# Tracing side-chain replacements in a nanobody against a DUF3168 protein

The target was a DUF3168 domain-containing protein from Streptosporangiaceae.

Target sequence: MSHIADADPIPAAIAHLSADPELTAKLGGPGRVGAAHRPPYPRLRVRPAVGGTEDLRTHRVGVPLRLEALDSLERPVGEERLKRIIHLALAVLAALPEIPLEPGEPIITEVTSSGGGPVPEADGRLRWIGNALIAAHPG

Starting nanobody, numbered sequentially rather than by an antibody scheme: QLQLVESGGGLVQAGGSLRLSCTASGSFIIMGWFRQGPGKEREFVAVISIKRGSTYYVDSVKGRFTISRDNAKNTLYLQMNSLKSEDTAVYYCAAITPRDPDPVYWGKGTRVTVSS

A model of the two together, with the target as the first chain:
Amino acid sequence: MSHIADADPIPAAIAHLSADPELTAKLGGPGRVGAAHRPPYPRLRVRPAVGGTEDLRTHRVGVPLRLEALDSLERPVGEERLKRIIHLALAVLAALPEIPLEPGEPIITEVTSSGGGPVPEADGRLRWIGNALIAAHPG
Amino acid sequence: QLQLVESGGGLVQAGGSLRLSCTASGSFIIMGWFRQGPGKEREFVAVISIKRGSTYYVDSVKGRFTISRDNAKNTLYLQMNSLKSEDTAVYYCAAITPRDPDPVYWGKGTRVTVSS
């Protein structure tokens, strides 16, 4: 019997983003997708956002994700590249329902996205925001 | 543990060709080639997604370099044609594993020198 706790799509989303060659290239290297806000930059931070849904009867979840393209303080790549990183990341996530799953990964049934925009950080660095909603259930 | 070993570097004249190899131990989800020229930062050259086989190249090498993988030998290749002096660098193999969060694994590099 599947359990709703097995429906969490976030690890699969991070792995899929990490394995995309074009996104990896725009980030300047592998290992730049995850929850961290630390060097090396640029970096794609992926975190859950508030407002998710869980249906305990069907074991379906709707997981809103906040994506942030983070820049370097010392050697910024600039707004245009951060924007491209976000647009690529959203496109990669949009393909996620069509990707073969690893054992133990949830079935992702739908991904919808909406644009954010540039947001300054407290230290003056610019970041670019994207949002996605991922619908999933246990595999 | 997990290791990446590059080979195939050397001295070659402009317009020539060279093939780099990177032998890997372990399973990875993406592998790629990076290079560091004299006095420069390490820069992206090409990457390949292991499961999907899709590739991506920096613009300056498109049409000249080809990244590929031999699954049986767990070996990554970079075929470099029409070499230019600007391609002179130490070339590094890099990869990440399917674990989350993953450290980036780097080889020790192999030197390519393109003479005119």

Every structure and binding outcome here was a prediction from a modelled interface, not a measurement.

## Candidate 1

The binder received two replacements, S to T at position 49 and Y to F at position 56. S49 had hydrogen-bonded to the backbone of target A19 and touched P21, while Y56 had rested on target P21, E22 and A25 and hydrogen-bonded to K26.

Given this pair, the model expected greatly diminished binding, so the starting design remained the baseline. No reliable bound arrangement emerged. Threonine's extra methyl or the loss of tyrosine's hydroxyl could have been responsible.

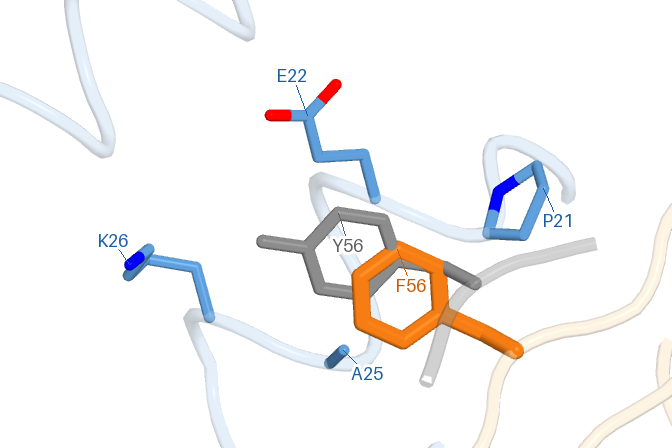
Y to F at position 56, with the old side chain gray, the new one orange, and target P21, E22, A25 and K26 blue. Throughout, dashed lines are the polar contacts of just the one model drawn; only those that persist from model to model count as bonds in the text.

## Candidate 2

Next came S to D at position 49 and D to S at position 100. Binder S49 had bonded to target A19, whereas D100 had only grazed target I14.

This variant was predicted to bind about as well as the baseline and was set aside. D49 still touched target P21 but lacked the hydrogen bond, as expected of a carboxylate, which cannot donate one to a backbone carbonyl. Binder I30 lost contact with P21, while binder D102 gained a salt bridge to target R38, perhaps offsetting the losses.

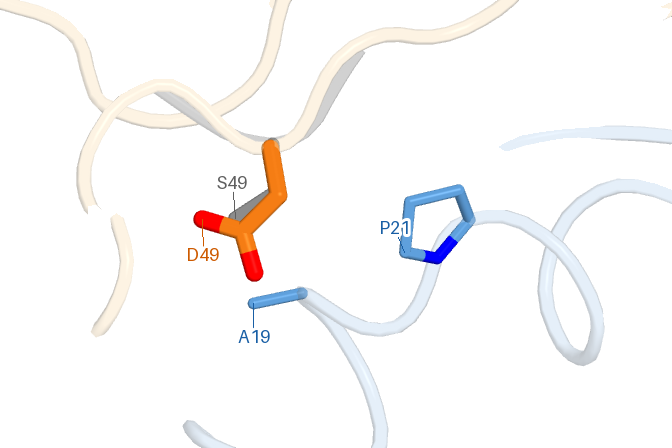
S to D at position 49, beside target A19 and P21.

## Candidate 3

The only replacement was S to N at position 49, where serine had bonded to the backbone of target A19 and leaned on P21.

Much tighter binding was computed for this candidate, which became the baseline. N49 kept both interactions, binder K51 gained packing against target E102, and binder I30 lost its P21 contact. The longer amide may have reached the backbone with better geometry, although the contacts alone did not explain so large a gain.

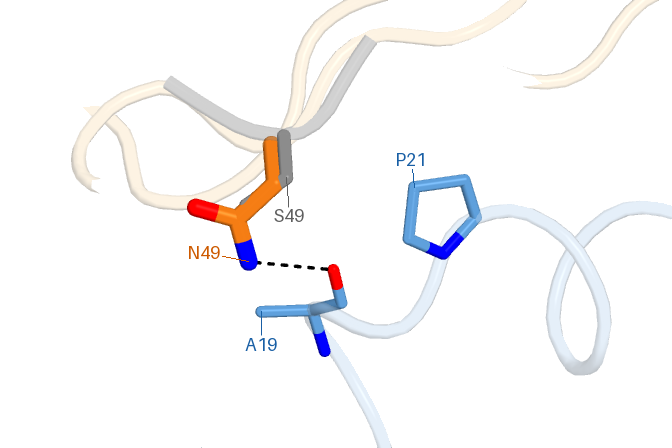
S to N at position 49, beside target A19 and P21.

## Candidate 4

This candidate combined Y to R at position 56 with D to L at position 102. Binder Y56 had covered P21, E22 and A25 on a target helix, and binder D102 had formed a salt bridge with target R38.

All told, the variant was predicted to bind far more weakly and was dropped. The model could not place it confidently. Removing an aromatic surface and a charge pair together offered two plausible causes.

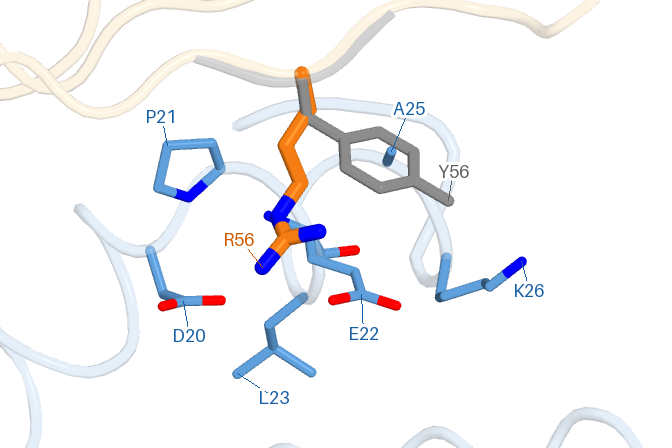
Y to R at position 56, overlaid on the baseline pose near target P21, E22, A25 and K26.

## Candidate 5

Two neighbours changed, I to H at position 29 and I to K at position 30. Both isoleucines had touched target A19, and I30 had also reached T24.

With these replacements, the model expected sharply reduced binding, and the baseline stood. There was no trustworthy pose to inspect, but polar or charged groups probably made poor partners for the methyl groups of the target's alanine and threonine.

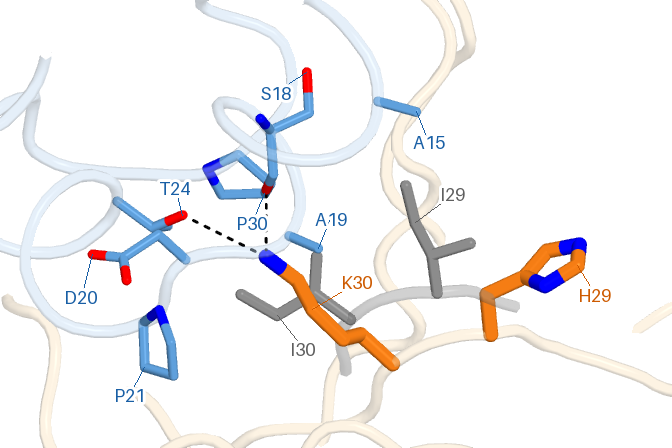
I to H at position 29 and I to K at position 30, near target A15, A19 and T24.

## Candidate 6

A single replacement, I to A at position 30, shortened a side chain that had contacted target A19 and T24.

For the alanine variant, the prediction was roughly the same binding, and it was not carried forward. A30 kept only A19. Binder I29 picked up target A15 and binder P101 picked up S18, while binder I96 lost target P30. Small adjustments nearby apparently compensated for the missing bulk.

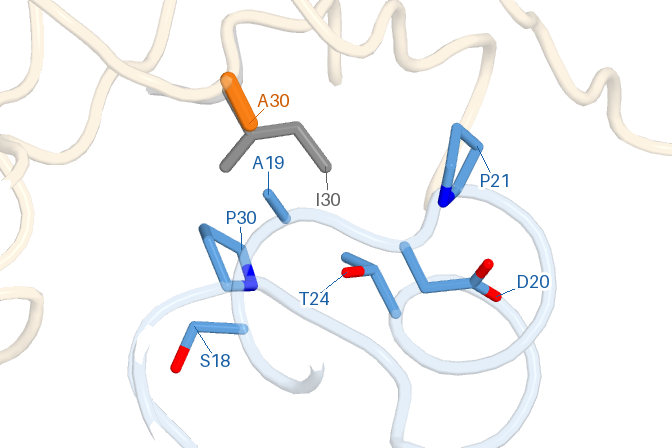
I to A at position 30, near target A19, P21 and T24.

## Candidate 7

The replacements were R to E at position 52 and D to E at position 102. Binder R52 had brushed target I99 and P100, and binder D102 had paired with target R38.

The computation gave tighter binding, and both replacements entered the baseline. E52 only skimmed I99, but binder E102 now formed its salt bridge with R43, on a target strand. Glutamate's extra methylene plausibly brought a better-placed arginine within reach, though the charge reversal at position 52 could also have contributed.

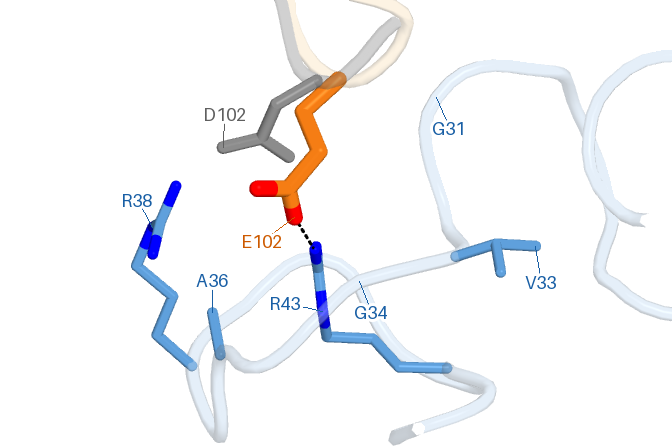
D to E at binder position 102, near target V33, G34, A36, R38 and R43.

## Candidate 8

Here S to D at position 54 accompanied I to L at position 96. Binder S54 had made marginal contact with target P21, and I96 had sat against target S18 and P30.

On balance, predicted binding was weaker, and neither replacement was kept. D54 touched P21 but brought its negative charge close to target D20. L96 retained P30 and traded S18 for G31. Charge repulsion, altered packing or both may have caused the decline.

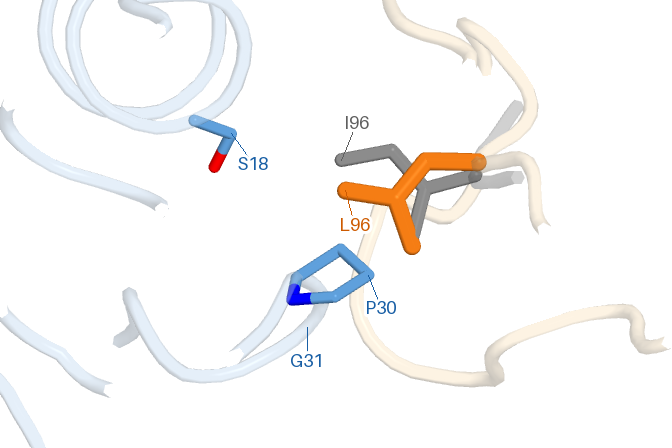
I to L at position 96, with target S18, P30 and G31.

## Candidate 9

This candidate carried F to Y at position 28 and E to D at position 102. Binder F28 had lacked any persistent target contact, while binder E102 had paired with target R43.

Given these changes, the model expected much poorer binding, so the baseline was retained. Y28 also found no lasting partner, and D102 returned to target R38. Together with candidate 7, this suggested that reaching R43 mattered, although neither comparison changed position 102 alone.

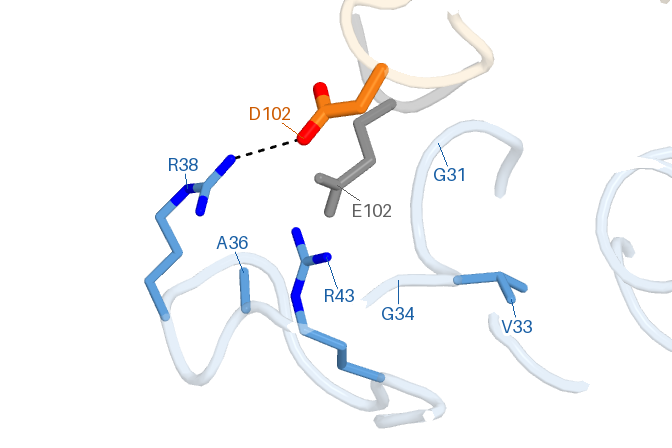
E to D at binder position 102, near target V33, G34, A36, R38 and R43.

## Candidate 10

The next pair was I to L at position 30 and V to Y at position 104. Binder I30 had lain against target A19 and T24, and V104 against P30 in a target loop.

This variant came out far worse in predicted binding and was discarded. No dependable complex was obtained. Tyrosine may have been too bulky for valine's place, or leucine's different branching may have fitted poorly.

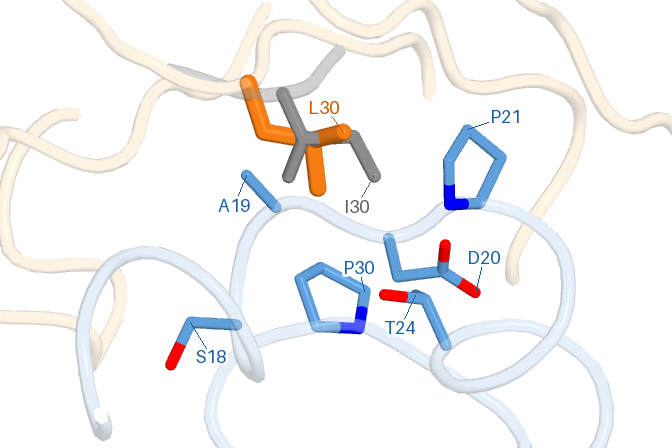
I to L at position 30, near target A19, P21 and T24.

## Candidate 11

The binder took N to I at position 49 and S to G at position 54. N49 had bonded to the backbone of target A19 and contacted P21, which S54 had scarcely reached.

Far weaker binding was computed, leaving the baseline unchanged. The pose was uncertain, but isoleucine's side chain could not have supplied the hydrogen bond. Like threonine in candidate 1, it also branches close to the backbone and may have crowded the site. Glycine could additionally have loosened the binder's loop.

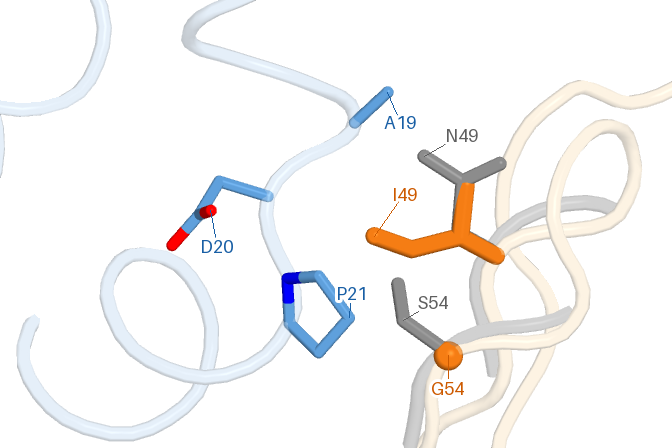
N to I at position 49 and S to G at position 54, overlaid on the baseline pose beside target A19, D20 and P21.

## Candidate 12

The replacements were V to E at position 47 and E to W at position 52. Binder V47 had pressed against target P21, while E52 had lightly touched target I99.

Overall, the variant was expected to bind much more weakly and was not kept. The model settled on no convincing arrangement. Burying a carboxylate against proline's nonpolar ring was a likely cost, though the large tryptophan could not be excluded.

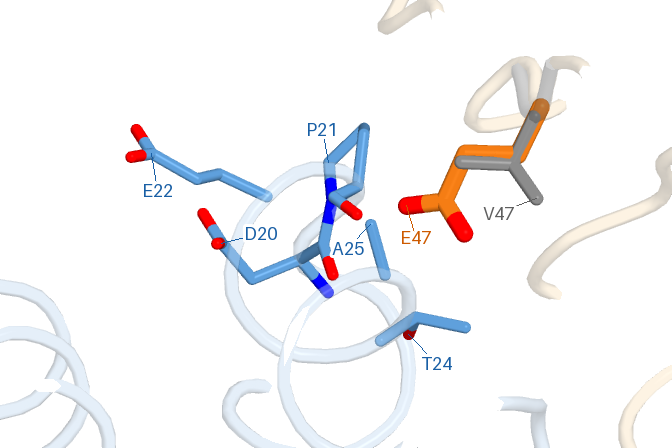
V to E at position 47, overlaid on the baseline pose near target D20, P21, E22 and A25.

## Candidate 13

This candidate joined I to L at position 29 with P to Y at position 103. Binder I29 had touched target A19, and P103 had made no consistent target contact.

Given the pair, the model expected improved binding, and this became the baseline. L29 reached both A15 and A19, while Y103 still had no steady partner. Next to it, binder E102 gained packing against target V33 and G34 and a hydrogen bond to the backbone of A36. Removing proline may have let the loop settle closer, but leucine's added contact could also have helped.

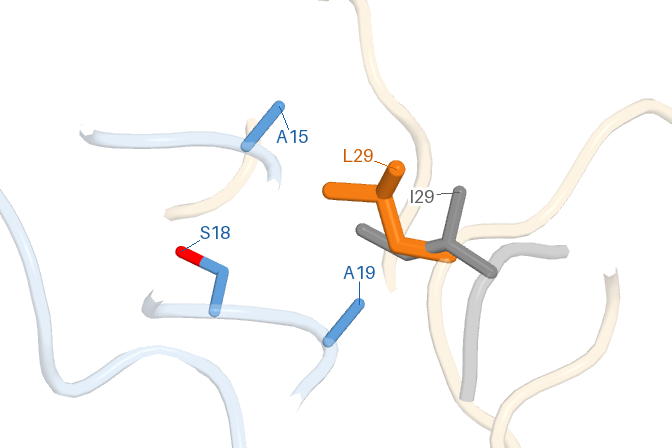
I to L at position 29, with target A15, S18 and A19.

## Candidate 14

The lone replacement was P to L at position 101, where proline had made glancing contact with target I14, S18 and G31.

The leucine variant's predicted binding was about the same, so proline stayed. L101 nestled against target I14 and A15, but binder L29 lost A15 and binder I96 lost S18. The new packing seemed to come at the expense of existing contacts.

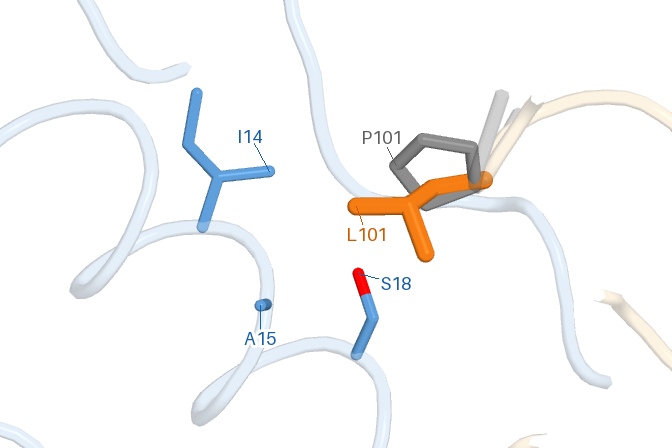
P to L at position 101, with target I14, A15 and S18.

## Candidate 15

Here I to K at position 30 came with K to H at position 51. In this baseline, binder I30 had contacted target A19, P21 and T24, and K51 had lain along target E102 and formed a salt bridge with it.

The computed result was much weaker binding, and the candidate was dropped. As in candidate 5, lysine at position 30 coincided with an unreliable pose, suggesting that charge was unwelcome there. However, histidine is mostly neutral and would probably also have weakened the salt bridge.

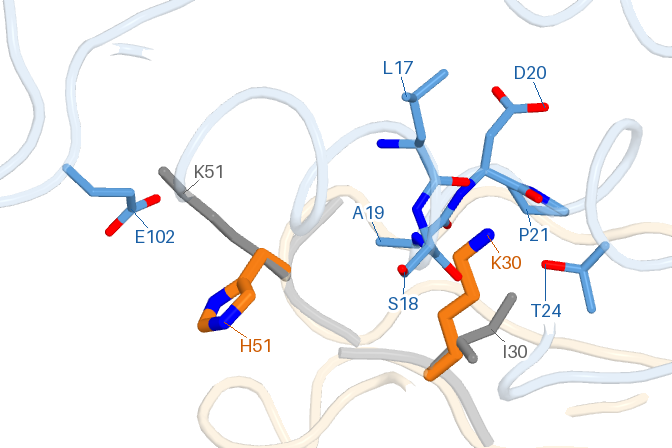
I to K at position 30 and K to H at position 51, overlaid on the baseline pose near target A19, P21, T24 and E102.

## Candidate 16

The binder received I to Y at position 30 and N to P at position 49. I30 had spanned target A19, P21 and T24, while N49 had bonded to the A19 backbone and touched P21.

Taken together, these replacements greatly weakened predicted binding, and neither was kept. Y30 contacted target T24 and P30, giving up A19 and P21. P49 still touched P21 but had no hydrogen to donate. Either the displaced packing or the missing bond could have been costly, as could proline's rigid backbone.

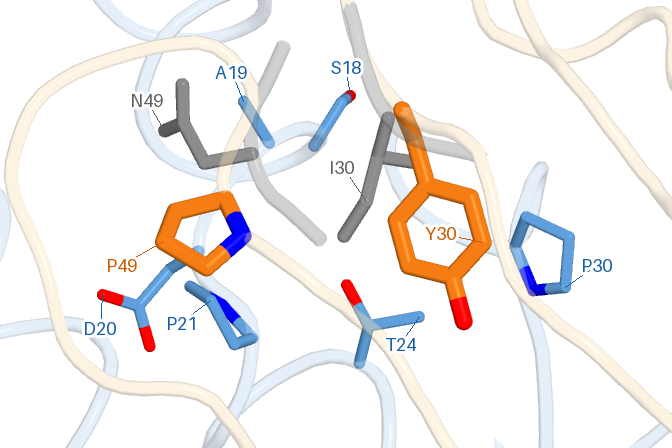
I to Y at position 30 and N to P at position 49, near target A19, P21, T24 and P30.

## Candidate 17

The replacements were I to T at position 30 and I to T at position 96. Binder I30 had rested on target A19, P21 and T24, and I96 on target S18 and P30.

Given both threonines, the model expected diminished binding, and the baseline held. T30 exchanged its packing for a hydrogen bond to the backbone of target S18, and T96 kept only target P30. Binder Y56 gained a hydrogen bond to target K26, while binder K51 lost its packing against target E102. The new polar bonds apparently did not repay the lost nonpolar contact.

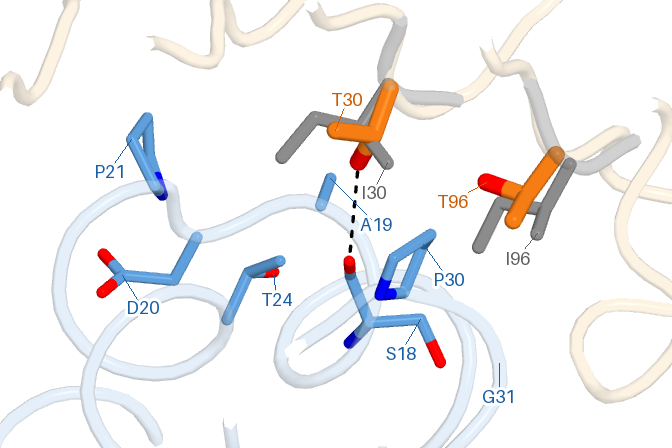
I to T at positions 30 and 96, near target S18, A19, P21, T24 and P30.

## The resulting design and what the target favored

Candidate 13 was the best design, with predicted binding far better than the start. It carried I to L at position 29, S to N at position 49, R to E at position 52, D to E at position 102 and P to Y at position 103.

Final sequence: QLQLVESGGGLVQAGGSLRLSCTASGSFLIMGWFRQGPGKEREFVAVINIKEGSTYYVDSVKGRFTISRDNAKNTLYLQMNSLKSEDTAVYYCAAITPRDPEYVYWGKGTRVTVSS

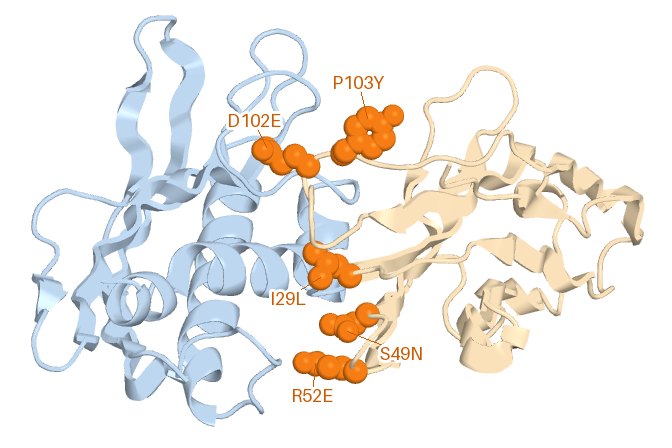
The final complex, with the target pale blue, the binder pale orange and side chains differing from the start as orange spheres.

The predictions favored nonpolar cover over the target's helical surface from A15 to A25 and its loop around P30. Aliphatic side chains at binder positions 29, 30, 47, 96 and 104 supplied it, along with aromatic F34, F44 and Y56. Position 30 tolerated alanine, whereas candidates with lysine, leucine, tyrosine or threonine there fared worse, always alongside another replacement.

Among polar contacts, the clearest preference was asparagine at binder position 49, bonded to the backbone of target A19; it was the only gain isolated by a single replacement. The predictions also favored glutamate over aspartate at binder position 102, where it reached target R43 and, in the final design, the backbone of A35 and A36. Salt bridges from binder K51 to target E102 and from binder E41 to target R75 completed the interface, though E41, like F34 and F44, was never varied.

With the caution that paired replacements left individual causes uncertain, the predictions argued against charge at binder positions 30, 47 and 56, an acid at position 54 beside target D20, and a bulky ring at position 104. They also disfavored threonine, isoleucine or proline at position 49, and trading nonpolar packing for additional hydrogen bonds.